# An antibody Fv against a bacterial DUF3768 domain-containing protein

The surface this antibody covers on its target, a bacterial DUF3768 domain-containing protein, spans strands, neighbouring loops and a short helical stretch near the C-terminus. It mixes aromatic side chains with charged ones, many of them acidic. All structures and effects on binding described here are computed, not measured.

Target: MTNPKTLRIRELNDTLRRTGLGGNILITRGIKSLSDIAMLSAIEHVRTFDAFTPDNDPHGEHDFGSFSIEGRKVFWKIDYYAPDMLHGSEDPADPTQTRRVLTIMLAEEY

Starting design: VH: QVQLVQSGAEVKKPGSSVKVSCKASGGISYPLFIHWVRQAPGQGLEWIGRIMALYDVTNYNQKFKGRATITADKSTSTAYMELSSLRSEDTAVYYCARGERYVPPALAYWGQGTLVTVSS VL: QIQLTQSPSSLSASVGDRVTITCSASSSVYFIYWYQQKPGKAPKAWIYYNSSLYSGVPSRFSGSGSGTDYTLTISSLQPEDFATYYCQQHDKGYLTFGGGTKVEIK

Here is the predicted structure of the unmutated complex.
């Protein structure tokens, strides 16, 4: 059973992940070091990711996922910063208090 | 809040093994790494390895590969570090550490440390 | 494996001094993290992503750098800043720490 605050956080996260809107997307050096095709495939897999389960998404926020590209394990993660970028957001459900960052990385870069 | 509580101090003989535990009050199924770091008396910090229990991902400092084994038990929210073939140089305080869920992955939470003394 | 070299290994300075600690990597890294450790205690996370301060870290602390050369600066040293500071990086799942810089107040 997912409460309304969690559903709002999930919606904001899904919007950033699917559309790039509502935050910043950071692609790490490890992902950039892949072939152009592999890097673009990793980005597309993040946009289309839907493999959330209670075990891998226990808070229901859709803020982390993993998949493989060409035998490399990839992680993606959304972090919620306060506007000063020095602290976590006081309310991740409130975009005015949140700088949302999606990072796409190799598992070893996490 | 996450608290990392480690097992108590151990005195070991050379050639034996030690297994240190680290219980995370916030659980270990969340996709974050538990790291193991040691500090010999008067020395700096030395990374041993890490585990992400959710996806069964482990990484080791090459220095310890073959001697260190890092495992986790999700049902008890506990990570373990076992170091075999102990030598006097392995005398150190052993820490577990973890990043914070809502902030970038640096080692924000540290256990209290477990002193392992290896003496003949 | 990337080696981190901190300089100096120790220093003594007066209250109010500007103190700079360096961390040099054997090859380029993207992010450096800094920790403060006081005697007998576990390290505390201090700076992440090169320059961002953890909660509770005084604004007199700052971090900077890129590539192989990074610094931690204390703009006006205070008595409570006596500690050892460590830099840390990770690359391809492998973490390393610098050797530490011990800061002593005169």
């Amino acid at each position: 059973m997912t409460n309304p605050k969690t559903l709002r956080i999930r919606e904001l996260n899904d919007t950033l992940r699917r559309t790039g809107l509502g935050g910043n997307i950071l692609i790490t050096r490890g992902i950039k070091s892949l072939s152009d095709i592999a890097m673009l495939s990793a980005i597309e897999h993040v946009r289309t990711f839907d493999a959330f389960t209670p075990d891998n998404d226990p808070h229901g926020e859709h803020d982390f996922g993993s998949f493989s590209i060409e035998g490399r394990k990839v992680f993606w993660k959304i972090d919620y910063y306060a506007p000063d970028m020095l602290h976590g957001s006081e309310d991740p459900a409130d975009p005015t208090q949140t700088r949302r960052v999606l990072t796409i990385m190799l598992a070893e870069e996490y | 809040q996450v608290q990392l509580v480690q097992s108590g101090a151990e005195v070991k003989k050379p050639g034996s093994s030690v297994k240190v535990s680290c219980k995370a009050s916030g659980g270990i199924s969340y996709p974050l790494f538990i790291h193991w770091v040691r500090q010999a008396p008067g020395q700096g910090l030395e990374w041993i390895g890490r585990i992400m229990a959710l996806y069964d991902v482990t990484n080791y400092n090459q220095k310890f590969k073959g001697r260190a084994t890092i495992t986790a038990d999700k049902s008890t929210s506990t990570a373990y570090m076992e170091l075999s073939s102990l030598r006097s140089e392995d005398t150190a305080v052993y820490y577990c550490a973890r990043g914070e869920r809502y902030v970038p992955p640096a080692l924000a939470y540290w256990g209290q440390g477990t002193l392992v003394t290896v003496s003949s | 494996q990337i080696q981190l070299t901190q300089s100096p290994s120790s220093l003594s300075a007066s209250v109010g001094d500007r103190v700079t600690i360096t961390c040099s990597a054997s090859s380029s890294v993207y992010f450096i993290y800094w920790y403060q450790q006081k005697p007998g205690k576990a390290p505390k996370a201090w700076i992440y992503y090169n320059s961002s301060l953890y909660s509770g870290v005084p604004s007199r602390f700052s971090g900077s750098g890129s590539g192989t050369d990074y610094t931690l600066t204390i703009s006006s040293l205070q008595p409570e800043d006596f500690a050892t500071y460590y830099c840390q990086q990770h690359d391809k799942g492998y973490l390393t720490f610098g050797g530490g810089t011990k800061v002593e107040i005169k």

HC and LC mark the binder's heavy- and light-chain residues; residues without a prefix belong to the target. Numbering is sequential along each chain. Each mutant is built on, and compared with, the working design, the best variant so far.

## The heavy-chain loops and their light-chain neighbours

HC R101H, in CDR-H3, is predicted to boost binding greatly. The starting design cannot be placed reliably on the target, whereas the histidine now rests against H59 and E61 and hydrogen-bonds to both. A compact polar ring probably fits this target loop better than a long, flexible arginine. The mutant becomes the working design.

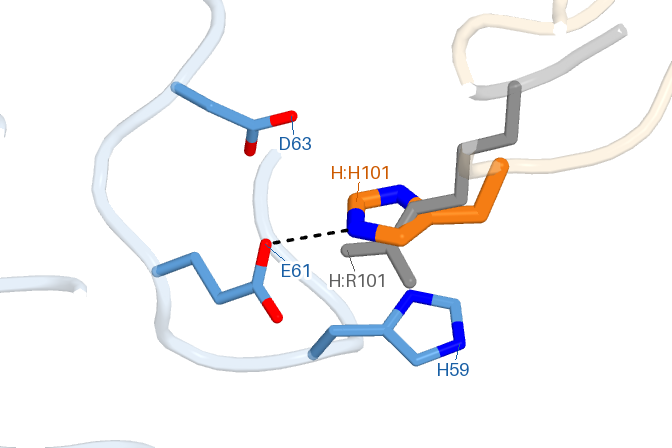
HC R101H is shown with the old side chain in gray, the new one in orange, and target H59, E61 and D63 in blue. Here and below, any dashes link polar atoms that lie close in one sampled model; some don't hold up in repeat predictions, and the text doesn't count them.

Combining HC Y55R, HC P104R and LC S51D gives a mutant that scores far below the working design. In CDR-H2, HC Y55 lies across F64, S66, K73 and F75, while HC P104 touches Y110 and LC S51 hydrogen-bonds to the L86 backbone. The mutant docks differently, exchanging these contacts for salt bridges from HC R55 to D63 and LC D51 to R29. Pairing charges apparently cannot replace the original fit, though no single mutation can be blamed. None is kept.

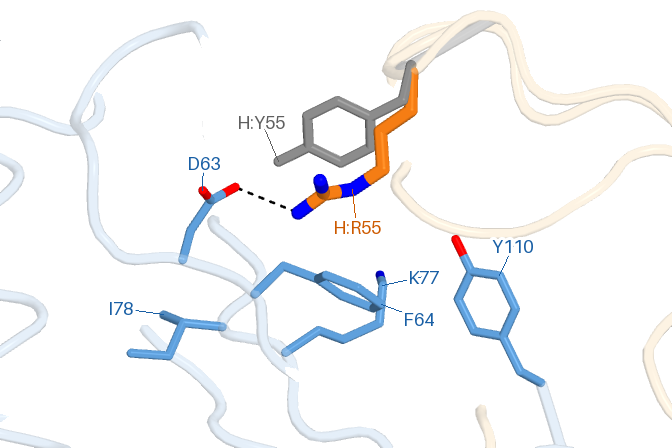
HC Y55R appears with target D63, F64, K77 and Y110, with the old binder laid onto the new pose.

Together, HC Y30S, HC L32Y and LC K92L are predicted to boost binding. In CDR-H1, the serine gives up most of the old tyrosine's contact with D55 and P58. However, HC Y32 reaches P58 and hydrogen-bonds to H59, where leucine has no lasting partner, and HC P31 also settles against P58. In CDR-L3, leucine lies against E109, which lysine only grazes. The closer fit around P58 may explain the gain, and all three mutations carry forward.

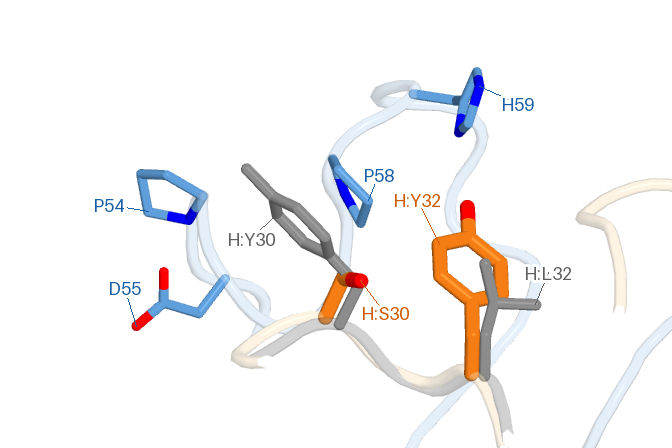
HC Y30S and HC L32Y are drawn beside target P54, D55, P58 and H59.

## CDR-L2 and the loop around H87

LC Y49N is predicted to diminish binding sharply. The tyrosine spans Y81, H87 and G88, while the shorter asparagine merely brushes L86. Hydrogen bonds from LC S51 and HC N59 to the target backbone also disappear, although HC Y55 gains one to K73. The broad ring seems to help seat the whole Fv, and it stays.

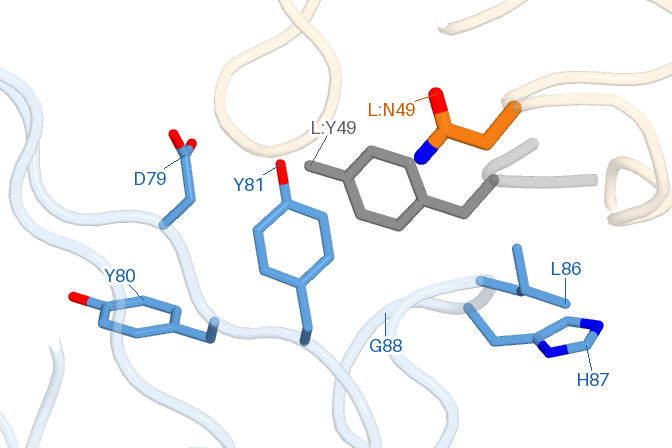
LC Y49N is shown among target Y81, L86, H87 and G88.

## The surface from D55 to F64

With HC H101F, the mutant falls far below the working design. Phenylalanine leaves H59 and E61 for D63, and CDR-L2 loses hydrogen bonds to L86 and G88, despite small gains in contact elsewhere. Its ring lacks the nitrogens that let histidine bond to E61. Since arginine also fares poorly, this site probably needs both compact shape and polarity. Histidine remains.

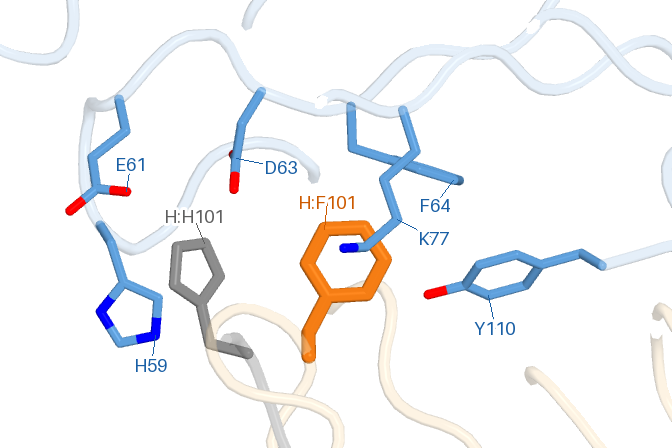
HC H101F appears with target H59, E61, D63 and F64.

HC P31Q scores below the working design. Proline nestles against N56, P58 and F64, but glutamine retains only F64. The rigid proline ring may both fill this spot and shape CDR-H1, and it is retained.

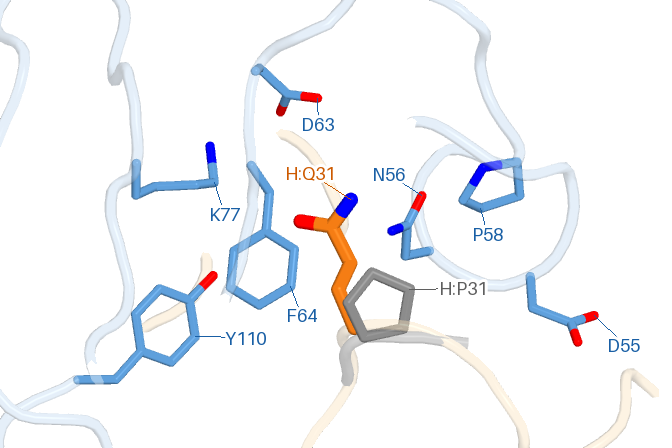
HC P31Q is drawn near target N56, P58 and F64.

The CDR-H2 mutation HC L54Q is predicted to diminish binding. Leucine leans on D55 and N56, whereas glutamine finds no stable partner, and nearby heavy-chain contacts with P58, H59 and F64 are lost. Even polar target residues offer surface for a nonpolar side chain to cover, which may be why leucine suits them. The mutation is dropped.

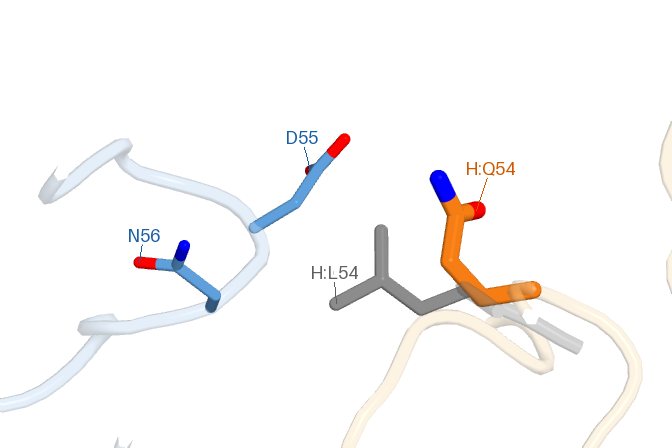
HC L54Q is shown beside target D55 and N56.

## The target's C-terminus and the light-chain loops

LC L92G leaves predicted binding essentially unchanged. Glycine loses the leucine's contact with E109 and only skims that residue and E108, suggesting that this side chain contributes little. The working design keeps leucine.

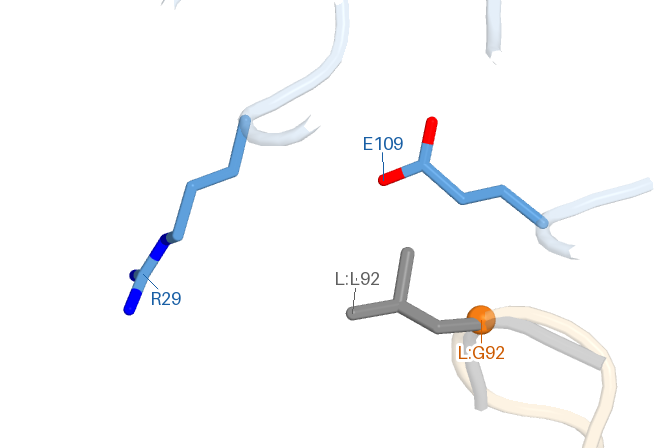
LC L92G appears with target R29 and E109.

A mutant carrying HC R50W, HC N59R and LC N50V scores far below the working design. Before the change, HC R50 and HC N59 hydrogen-bond to the backbones of Y110 and E108, respectively, while LC N50 hardly reaches L86. Afterwards there is no reliable docking arrangement to inspect. Disrupting the heavy-chain bonds is a plausible but unproven cause, and all three mutations are discarded.

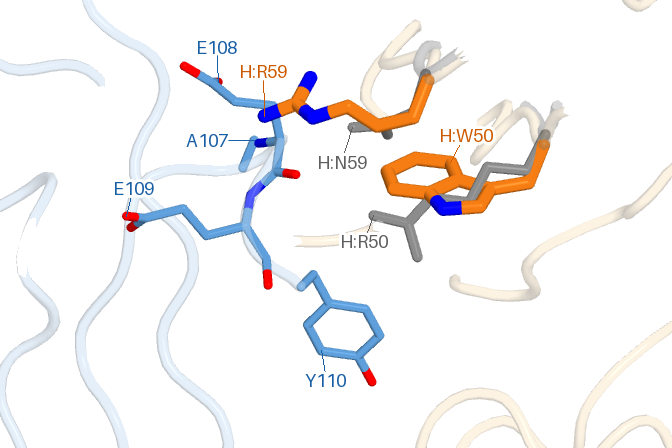
HC N59R and HC R50W are shown near target A107, E108, E109 and Y110, with the mutant laid onto the earlier design's pose.

HC P105H, in CDR-H3, scores above the working design. Proline makes no persistent target contact here, but histidine reaches Y110, plausibly helping to enclose that terminal aromatic residue. Meanwhile, K73 trades its contact with HC V57 for a hydrogen bond to the HC Y55 backbone. The mutation joins the working design.

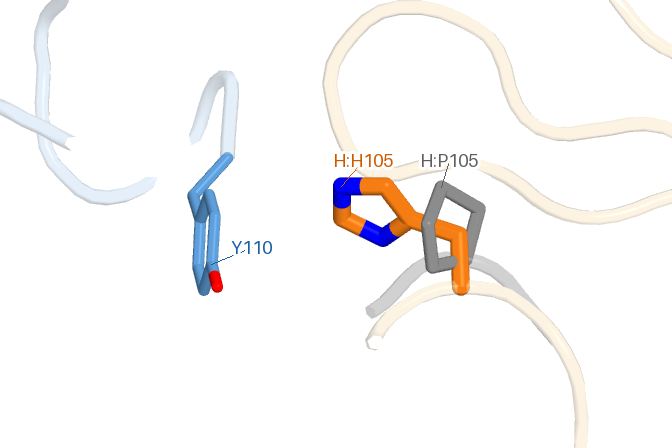
HC P105H is drawn next to target Y110.

Introducing HC R50G, LC Y48F and LC S52P is predicted to diminish binding greatly. Glycine removes the arginine's bond to the Y110 backbone, and HC P104 loses Y110 too. Proline touches H87 but has no hydroxyl to replace the serine's bond to the G88 backbone. The framework phenylalanine loses only a glancing contact with G88. The missing hydrogen bonds probably matter most, though the effects cannot be separated. The set is rejected.

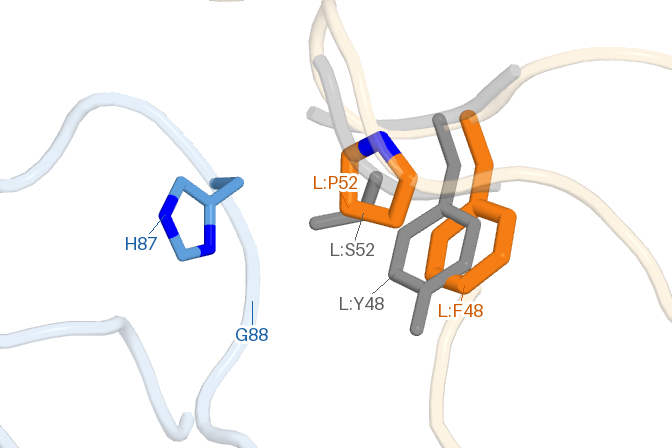
LC S52P and LC Y48F appear beside target H87 and G88.

LC F31Y, in CDR-L1, scores about level with the working design. Either ring sits against Y81, and tyrosine also touches M85 and hydrogen-bonds to its backbone. The new bond may simply replace one to water, bringing no net gain. Phenylalanine stays.

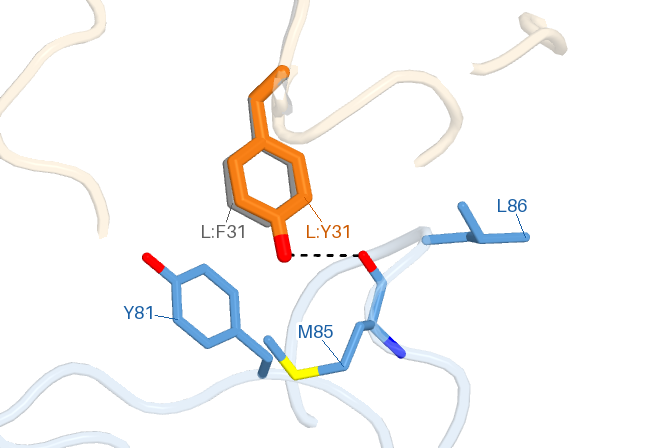
LC F31Y is shown with target Y81, M85 and L86.

## CDR-H1 and the contacts around E109

The combination of HC S30G, HC P31I and HC Y102R scores below the working design. Glycine loses a faint contact with D55, and isoleucine keeps N56 and F64 but misses P58. In CDR-H3, HC Y102 hydrogen-bonds to E61 and lies against Y80 and P92; arginine forms a salt bridge with E61 and keeps Y80, but loses P92. H59 also loses its bonds to HC Y32 and HC H101. These losses seem to outweigh the new charge pair, and nothing carries forward.

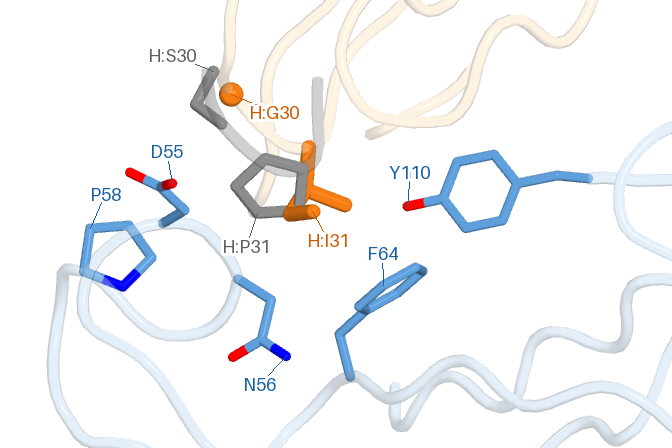
HC P31I and HC S30G are drawn with target D55, N56, P58 and F64.

On its own, HC S30G makes no appreciable difference to predicted binding. Both residues only graze D55, although HC L54 loses its contact there in the mutant. This points to HC P31I, HC Y102R or both as the source of the preceding decline. Serine is retained.

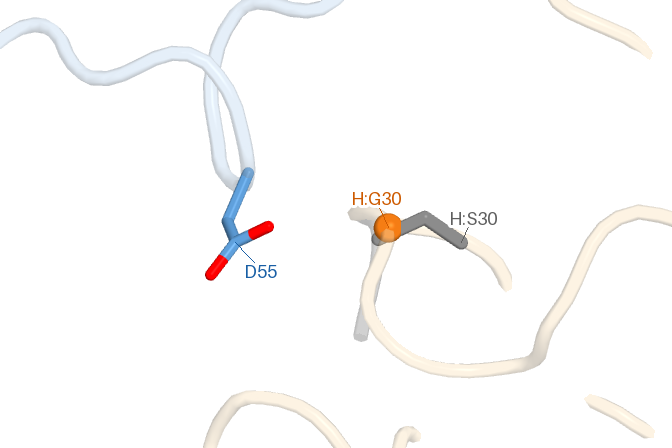
HC S30G appears next to target D55.

The reversion LC L92K scores on a par with the working design. Lysine scarcely meets E108 and E109, and both the leucine's contact and the LC G93 backbone bond with E109 are lost. This tolerance suggests that the earlier gain involving LC K92L comes mainly from the accompanying CDR-H1 pair. Leucine stays in place.

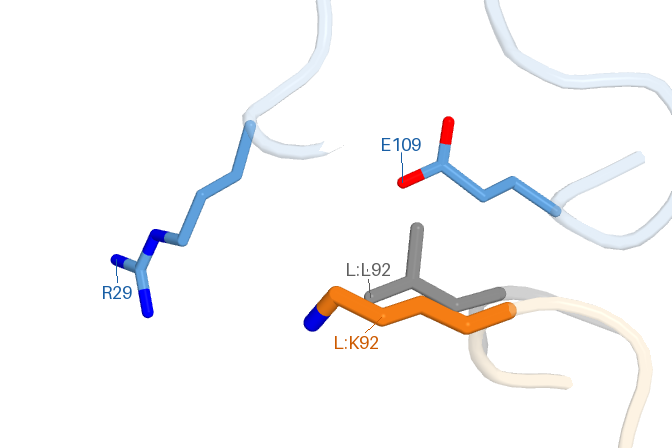
LC L92K is shown near target R29 and E109.

Jointly, HC F33M, HC V57F and HC H105M are predicted to diminish binding substantially. HC F33 bridges F75 and Y110, whereas its replacement reaches only Y110. HC F57 adds E108 to the valine's contact with A107, and HC M105 still meets Y110. HC Y55 loses its hydrogen bonds to N56 and K73, although others form elsewhere. Poorer aromatic packing or a displaced CDR-H2 could be responsible. None of the mutations is adopted.

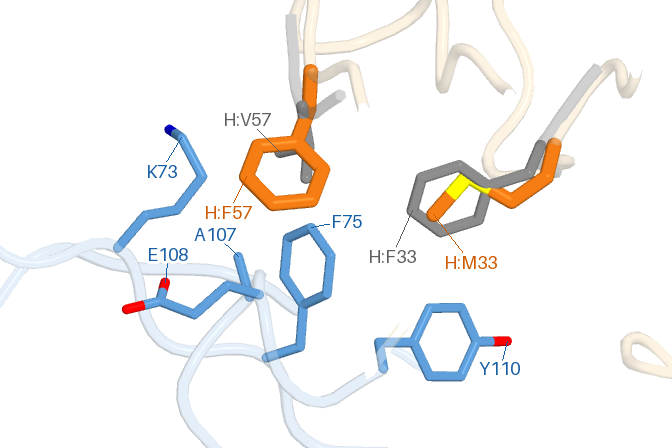
HC V57F and HC F33M appear among target K73, F75, A107, E108 and Y110.

HC P31T scores below the working design. Threonine holds N56 and F64 but not P58, and HC H101 loses its bond to H59 and its close fit against E61. Glutamine, isoleucine and threonine all miss P58, which supports a particular fit for proline here. Proline is kept.

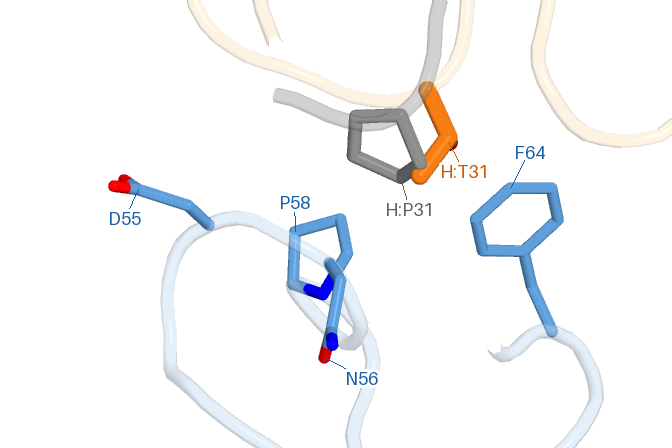
HC P31T is drawn beside target D55, N56, P58 and F64.

## The whole interface

The best design overall carries HC Y30S, HC L32Y, HC R101H, HC P105H and LC K92L. It scores far above the start, and its interface is predicted with confidence.

Final design: VH: QVQLVQSGAEVKKPGSSVKVSCKASGGISSPYFIHWVRQAPGQGLEWIGRIMALYDVTNYNQKFKGRATITADKSTSTAYMELSSLRSEDTAVYYCARGEHYVPHALAYWGQGTLVTVSS VL: QIQLTQSPSSLSASVGDRVTITCSASSSVYFIYWYQQKPGKAPKAWIYYNSSLYSGVPSRFSGSGSGTDYTLTISSLQPEDFATYYCQQHDLGYLTFGGGTKVEIK

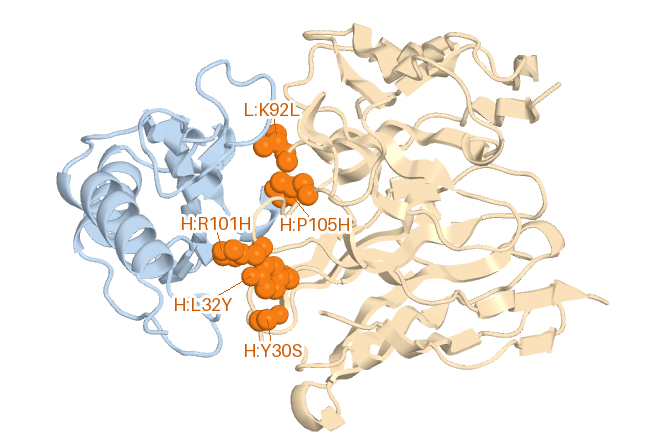
The final complex shows the target in pale blue, the binder in pale orange, and side chains that differ from the start as orange spheres.

The predictions favor rings along the target's N56 to F64 stretch: a compact, hydrogen-bonding histidine at HC 101, proline at HC 31 and probably tyrosine at HC 32, with nonpolar HC L54 alongside. They also favor a broad aromatic side chain at LC 49, covering Y81, H87 and G88, and histidine at HC 105 against Y110. Evidence from combined mutations, which is less certain, supports aromatic HC F33 and HC Y55 over F75, and polar side chains at HC 50, HC 59, LC 51 and LC 52 that bond to the target's backbone.

There is more freedom at LC 92, among small residues at HC 30, and between phenylalanine and tyrosine at LC 31. The changes to avoid, on these predictions, are shrinking the well-seated rings, removing the polarity of HC H101, and exchanging close-fitting side chains for arginine merely because the target is acidic.